The target is a bacterial dihydrodipicolinate synthase family protein.

Target sequence: MCVYDNPGTTHFTFSDELHGRIAQLPGVASIKIPGVPVEPEAARERVERLRTLVPAGVTIGVSGDPMAAIGLNAGCDAWYSVIGGLFPETALAITRAGQAGRAEEALRLSQRLESLWALFRQHGGSLRVVATAAELSKLAESPSLPLPLKTLEGRERQALAALLEELALA

Starting minibinder: SFFPDGRLIADEAPGFANGADIFVSIQRDEDGLYATVAYRDGDRVYARRVSLDELAKDFPRFVALVREQS

Modelled complex:
């Protein structure tokens, strides 16, 4: 089992103590945390706190693609990526750099994607942007989201298409 | 292919939890707590809503701990 913590969507927050108690149970292999602080020192302190509560055999995974390199550099074992479904080589390059302790490389690789992260912030997260990217890459048919959720249209869709070509993600 | 919130769950990076084929979230609505269970079968991800009573059949101690905090 992976314990999925996403309180912004689920409206239930696993406390650090609850994470620690659950992670000691048989069959718990991983926890997914909803992100880390943007400041590298604060991110390290957050992950180190969790590590003291979670058994060594249980992995700590970060989610939130814009923060993944910071989370990996802070000591997360894995990245639960959204973009990895469309661009697995891009996500793996960042993950491998962070896991190998190549902290500056992990940050540089993530910073190359800053225009994509900016679109995530502009559209309230990754959902609409990634679904649009999937349609533009011909990995999903339009419409790829249930109503009332819509993929990006018009100028915003065209801007994303141009960005995907520029970045040449894989 | 995404979790119920449209997020991709499957980071297959080395050192990810051995054989973690099931993801469990706890959700709250106006009627109380329930679970969402997501699992991978091949390249597809399946998700369903599960009551805490039903989840407790397979994960009784997990459900007990969730109830203690809530």
């Amino acid at each position: 089992m992976c314990v999925y913590d996403n309180p912004g969507t689920t409206h239930f927050t696993f406390s650090d103590e609850l994470h620690g108690r659950i992670a000691q149970l048989p069959g718990v292999a991983s926890i997914k945390i909803p992100g880390v602080p943007v400041e590298p020192e604060a991110a390290r302190e957050r992950v180190e706190r969790l590590r003291t509560l979670v058994p060594a055999g249980v992995t700590i995974g970060v989610s939130g693609d814009p923060m993944a390199a910071i989370g990996l550099n802070a000591g997360c074992d894995a990245w639960y990526s959204v973009i990895g479904g469309l661009f697995p080589e891009t996500a793996l390059a960042i993950t491998r750099a962070g896991q190998a302790g190549r902290a500056e490389e992990a940050l540089r690789l993530s910073q190359r994607l800053e225009s994509l992260w900016a679109l995530f912030r502009q559209h309230g997260g990754s959902l609409r942007v990634v679904a649009t990217a999937a349609e533009l890459s011909k990995l999903a048919e339009s419409p790829s989201l249930p109503l009332p959720l819509k993929t990006l249209e018009g100028r915003e869709r065209q801007a994303l298409a141009a960005l995907l070509e520029e970045l040449a993600l894989a | 292919s995404f979790f119920p919130d449209g997020r991709l769950i499957a980071d297959e990076a080395p050192g990810f939890a051995n054989g973690a084929d099931i993801f469990v979230s706890i959700q709250r609505d106006e009627d109380g707590l329930y679970a969402t269970v997501a699992y991978r079968d091949g390249d597809r991800v399946y998700a369903r809503r599960v009551s805490l009573d039903e989840l407790a059949k397979d994960f009784p101690r997990f459900v007990a701990l969730v109830r203690e905090q809530s």

Every structure and binding effect described here, however plausible, is computed and has not been measured.

## Mutant 1: Leu33Ile and Ser70His

The binder swaps Leu33Ile and Ser70His are predicted to be strongly deleterious. Position 33, in the second strand, still rests against target Phe12, but the terminal His70 loses serine's faint contact with that ring. The binder shifts, and its Phe62 comes away from target Phe14. Either isoleucine's branching or histidine's bulk could be unsettling this aromatic patch. The starting design remains the baseline.

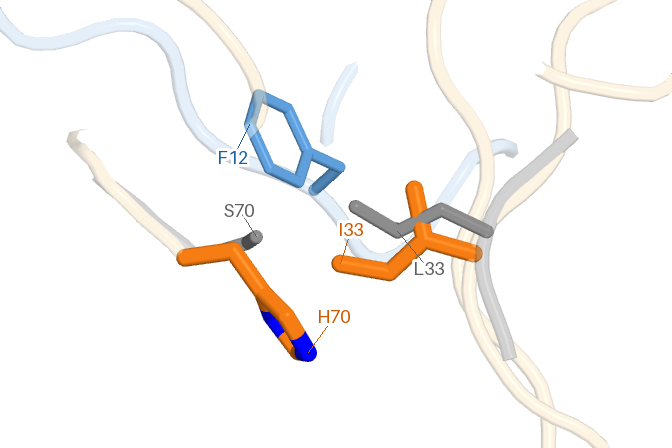
Leu33Ile and Ser70His near target Phe12, with old side chains in gray, new ones in orange and target residues in blue. Dashes in these pictures mark polar contacts in a single prediction; the text counts only contacts that most of the models share.

## Mutant 2: Phe3Tyr and Ala17Thr

Phe3Tyr with Ala17Thr is predicted to be neutral. In the binder's opening loop, Phe3 lies against target Tyr4, a contact that tyrosine does not maintain as the pose changes. Position 17, in the first helix, makes no lasting contact as either residue. The ring contact with Tyr4 seems dispensable, and neither swap is kept.

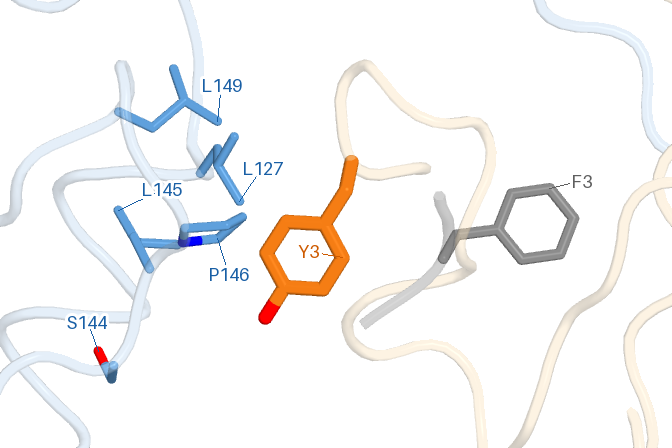
Phe3Tyr near target Leu127, Leu145 and Pro146, with the old binder laid onto the new pose.

## Mutant 3: Ile26Asp and Gln69Met

Combining Ile26Asp and Gln69Met is computed to be highly unfavorable, leaving no reliable binding arrangement. Ile26, in the binder's first strand, normally nestles against target Phe12 and Phe14, where a charged aspartate would be costly to bury. Gln69, in the third helix, hydrogen-bonds to target Thr13 and Ser15, which methionine's side chain cannot replicate. Either loss could account for the result.

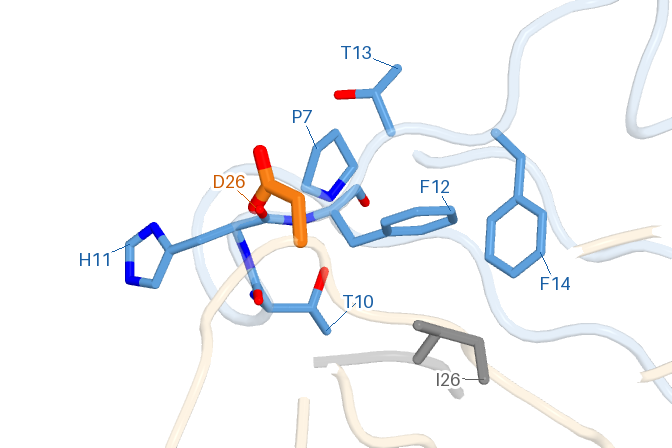
Ile26Asp near target Phe12 and Phe14, with the mutant laid onto the baseline's pose.

## Mutant 4: Arg7Lys and Phe16Ile

With Arg7Lys and Phe16Ile, the design is predicted to bind about as well as the baseline. Loop position 7 stays positive and has no stable hold on the target either way. In the first helix, isoleucine gives up Phe16's contact with target Tyr80, and the binder repositions. That aromatic pairing appears to be optional. The baseline is unchanged.

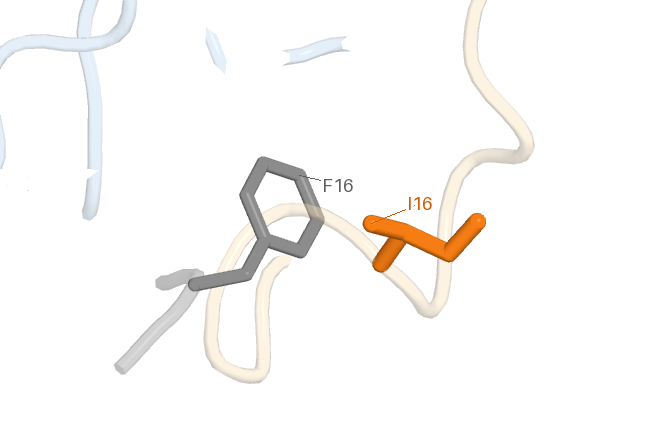
Phe16Ile, with the old binder laid onto the new pose and no target residue close enough to draw.

## Mutant 5: Phe3Lys and Ile26Lys

The mutant carrying Phe3Lys and Ile26Lys is predicted to bind far worse, and its placement on the target becomes uncertain. Both swaps put a charge where the binder had hydrophobic contacts with target rings. Since the Phe3 contact was lost cheaply in mutant 2, position 26 is the likelier cause. Target Phe12 and Phe14 seem to disfavor a charge of either sign, though neither substitution at 26 is tested alone.

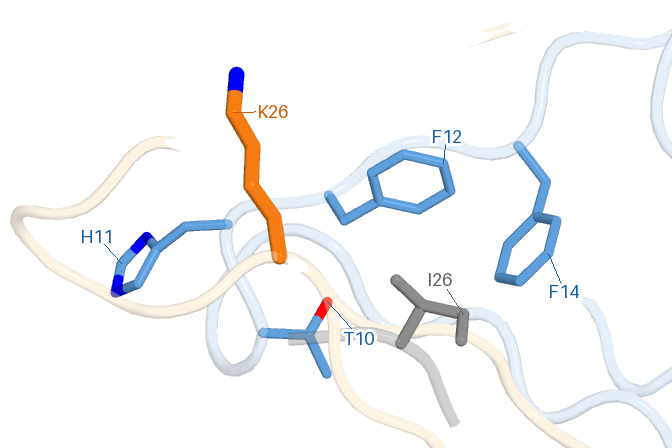
Ile26Lys near target Phe12 and Phe14, with the mutant laid onto the baseline's pose.

## Mutant 6: Leu33Met and Glu68Ala

Leu33Met plus Glu68Ala comes out neutral in the prediction. Flexible methionine preserves the contact with target Phe12, while alanine removes the third helix's salt bridge to target Arg21. In the adjusted pose, binder Asp21 gains a hydrogen bond to the backbone of target Met1, and binder Phe62 leaves target Val3 and Phe14.

The salt bridge looks expendable, or at least replaceable. Losing the Phe14 contact is tolerated here, so that loss alone is unlikely to explain mutant 1. Neither swap is retained.

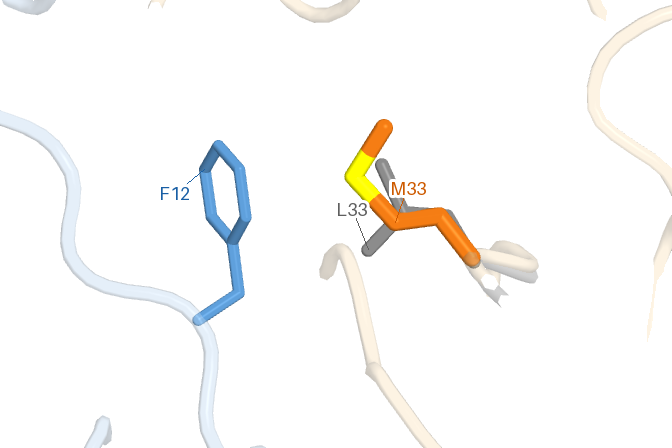
Leu33Met beside target Phe12.

## Mutant 7: Phe59Tyr and Leu65Glu

Together, Phe59Tyr and Leu65Glu are computed to be unfavorable. Loop position 59 keeps its contact with target Met1. In the third helix, Leu65 covers target Arg21, Ile22 and Leu25, whereas glutamate holds only Arg21, adding a salt bridge to it. The pose moves and new contacts appear, including a salt bridge from binder Asp11 to target Lys32. These gains apparently fail to make up for the lost hydrophobic packing, although the tyrosine may also contribute.

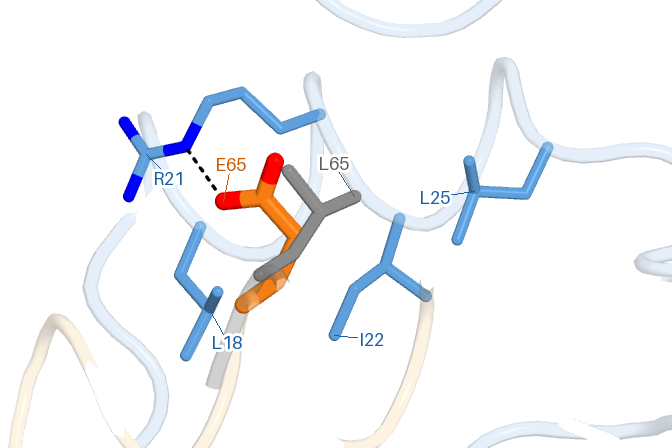
Leu65Glu among target Leu18, Arg21, Ile22 and Leu25.

## Mutant 8: Asp11Leu and Arg28Leu

A large deleterious effect is predicted for Asp11Leu with Arg28Leu. Binder Asp11, in a loop, only grazes target Ser81, and after a change in pose leucine brushes several more residues without settling against any. In the first strand, Leu28 retains arginine's backbone hydrogen bonding with target Thr10 and its contact with target His11. The contacts do not explain so large a drop.

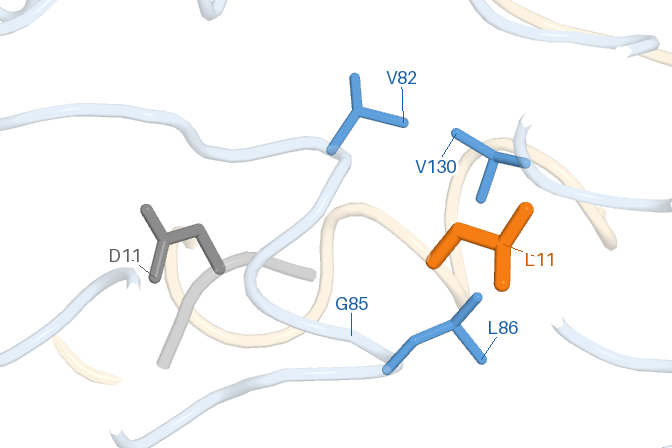
Asp11Leu near target Val82, Gly85, Leu86 and Val130, with the old binder laid onto the new pose.

## Mutant 9: Phe16Met and Val66Gly

Phe16Met and Val66Gly make a highly unfavorable pair in the calculation, with no dependable docking position. Binder Phe16 already gave up target Tyr80 harmlessly in mutant 4, which points toward position 66. There, valine sits against target Phe12 from the third helix. Glycine removes that side chain and tends to destabilize helices, so it could weaken both the interface and its support.

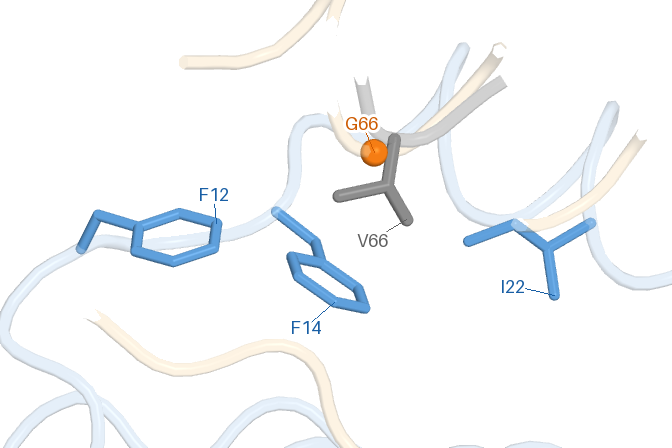
Val66Gly near target Phe12, Phe14 and Ile22.

## Mutant 10: Phe3Gly and Phe23Tyr

Swapping in Phe3Gly and Phe23Tyr gives a design predicted to bind much worse, with no well-defined complex. Glycine removes the loop's ring contact with target Tyr4. Phe23, in the first strand, lies against target Cys2 and Tyr80, where an added hydroxyl might be crowded or lack a partner. A floppier loop could also matter, and the two effects cannot be separated.

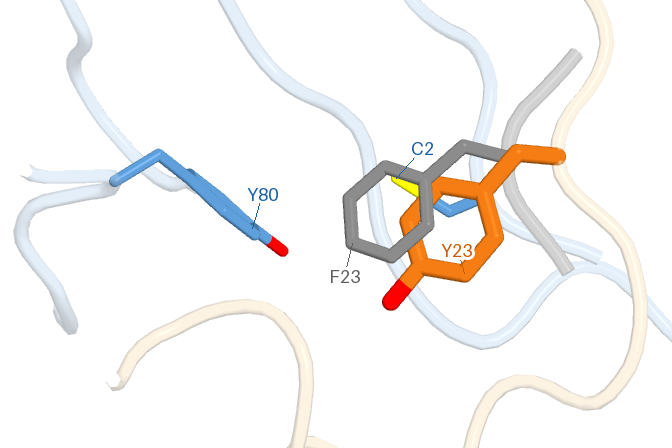
Phe23Tyr beside target Cys2 and Tyr80.

## Mutant 11: Val24Ala and Val66Leu

Val24Ala with Val66Leu is predicted to be severely deleterious, and the binder cannot be placed with any certainty. Its Val24 touches target Met1 while pairing through backbone hydrogen bonds with target Cys2 and Tyr4. Alanine offers less surface and is a poorer strand former. Leucine at 66, meanwhile, may be too large for valine's spot against target Phe12. Both swaps are dropped.

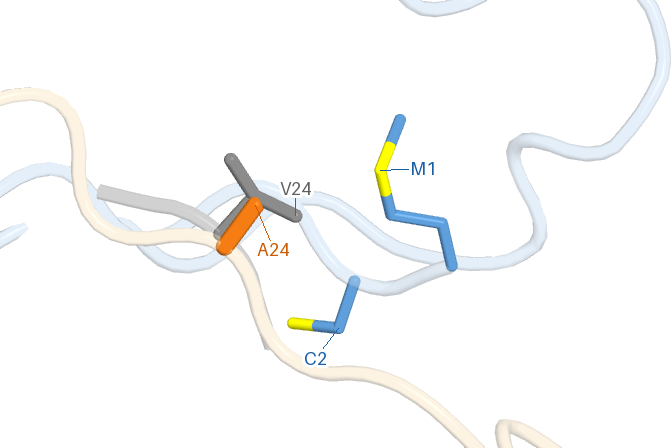
Val24Ala beside target Met1 and Cys2.

## Mutant 12: Asp5Arg and Ile9Val

Predicted binding is essentially unchanged by Asp5Arg and Ile9Val, both in the binder's opening loop. Arginine loses aspartate's glancing contact with target Thr9, and the shorter valine no longer holds target Tyr80 as the pose shifts. These loop contacts seem to contribute little. The starting design is still the baseline.

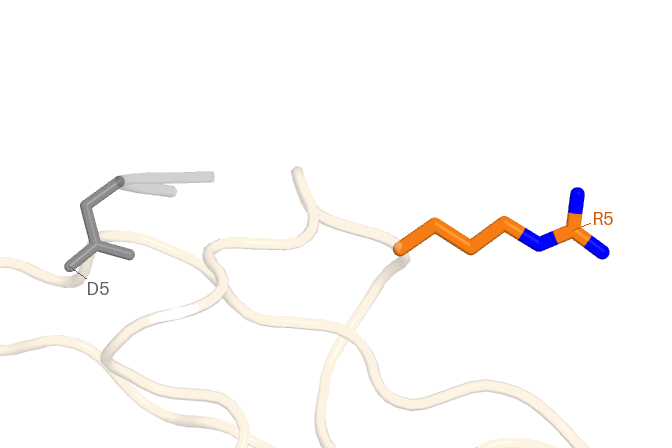
Asp5Arg, with the old binder laid onto the new pose and no target residue near enough to draw.

## Mutant 13: Phe23Val and Gln27Val

Phe23Val and Gln27Val, both in the first strand, are predicted to be beneficial. Val23 keeps the contact with target Cys2 and trades target Tyr80 for Tyr4, while Val27 meets target Thr10 as glutamine did. The binder resettles, losing the packing of its Ser25 on target Tyr4 and its Phe62 on target Phe14.

Valine's branched side chain favors an extended backbone, so the pair may steady the strand that hydrogen-bonds to the target. Neither swap can be credited alone, and both enter the new baseline.

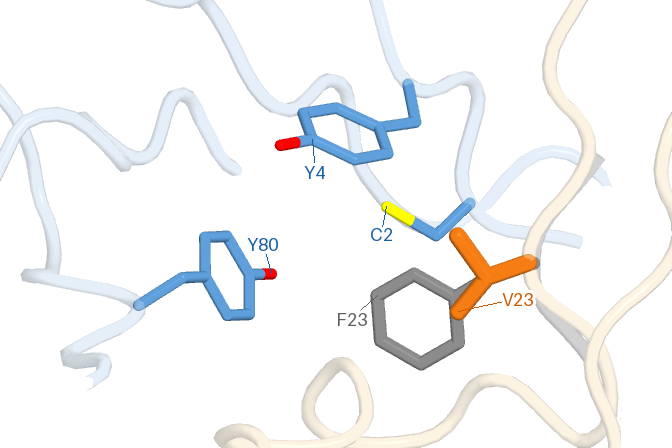
Phe23Val among target Cys2, Tyr4 and Tyr80.

## Mutant 14: Gly15Gln and Leu55Phe

Adding Gly15Gln and Leu55Phe is computed to be favorable. In the first helix, Gly15 only skims target Tyr80, whereas glutamine has a side chain to lay against the ring and is also a better helix former. In the second helix, Phe55 just reaches target Met1, with which leucine had no consistent contact. Binder Asp21 also gains a hydrogen bond to that methionine's backbone. Any of these could help, and both swaps join the baseline.

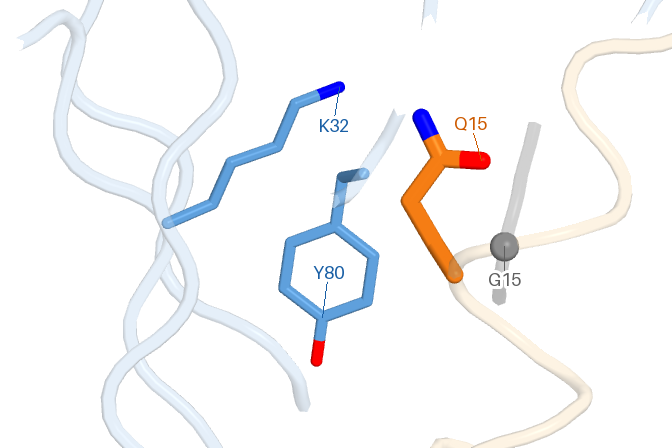
Gly15Gln near target Lys32 and Tyr80, with the old binder laid onto the new pose.

## Mutant 15: Val24Ala and Glu68Tyr

Against this baseline, Val24Ala with Glu68Tyr is predicted to bind far worse. Ala24 keeps the backbone pairing with target Cys2 and Tyr4 but loses the side-chain contact with target Met1. Tyr68 replaces the salt bridge to target Arg21 with a light touch. The binder moves, breaking hydrogen bonds from its Asp21 and Gln69 to the backbones of target Met1 and Ser15, respectively.

Val24Ala has now appeared in two strongly unfavorable mutants, while mutant 6 tolerated losing the salt bridge. This suggests that valine's side chain matters, although tyrosine's bulk may add to the cost.

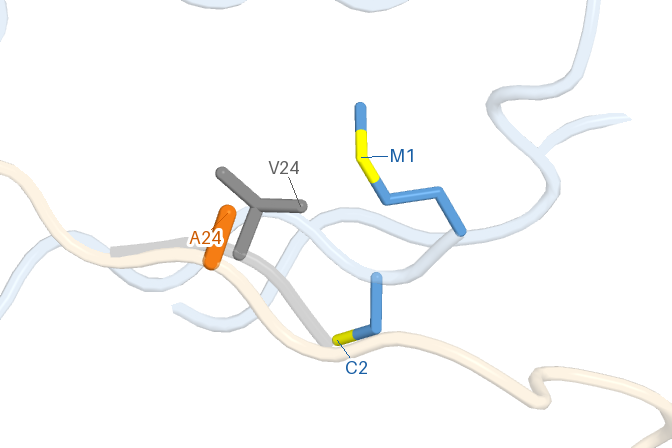
Val24Ala next to target Met1 and Cys2.

## Mutant 16: Asn18Pro and Arg61Glu

The computed effect of Asn18Pro and Arg61Glu is neutral. In the first helix, Asn18 rests on target Thr59 and Tyr80, while proline merely brushes target Ala29. Binder Gln15 picks up a hydrogen bond to the backbone of target Ser81, perhaps compensating. In the third helix, position 61 stays against target Leu25 despite the charge reversal, presumably through the nonpolar part of its side chain. Neither swap is kept.

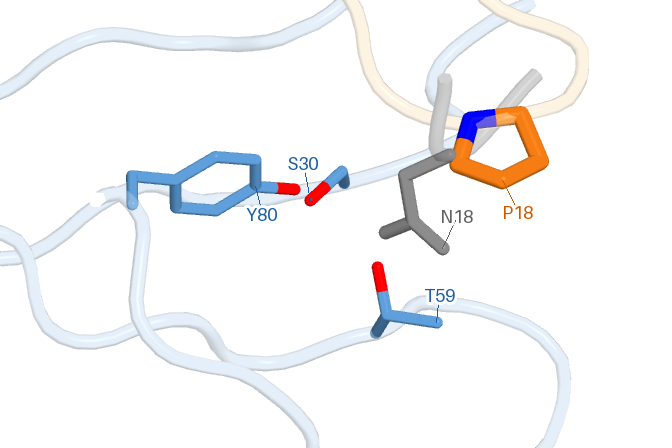
Asn18Pro near target Ser30, Thr59 and Tyr80.

## What this target wants from a binder

The best design is mutant 14, which carries Gly15Gln, Phe23Val, Gln27Val and Leu55Phe. It is predicted to bind far better than the starting design, with a confidently modelled interface.

Final sequence: SFFPDGRLIADEAPQFANGADIVVSIVRDEDGLYATVAYRDGDRVYARRVSLDEFAKDFPRFVALVREQS

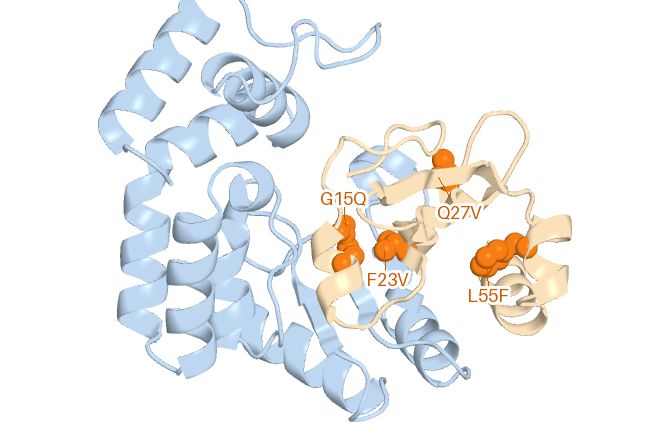
The final complex, with the target in pale blue, the binder in pale orange and side chains that differ from the start as orange spheres.

The predictions favor a binder whose first strand hydrogen-bonds to the target's backbone, from positions 22 and 24 to target Cys2 and Tyr4, and from 26 and 28 to target Thr10. Branched hydrophobic residues suit this strand: isoleucine at 22 and 26, and valine at 23, 24 and 27.

They also favor nonpolar cover around it. Binder Ile26, Leu33 and Val66 gather on target Phe12, while Phe59 and Phe62 meet target Met1, and Leu65 lies against target Arg21 and Ile22. Glutamine fits at 69, hydrogen-bonding to target Thr13 and Ser15, and at 15, against target Tyr80. The opening loop's contacts, the charge at 61 and the salt bridge from 68 appear less important.

Since all swaps come in pairs, the cautions are inferences. The predictions argue against a charge at binder position 26, shrinking Val24, resizing Val66, and trading Leu65's hydrophobic packing for a salt bridge.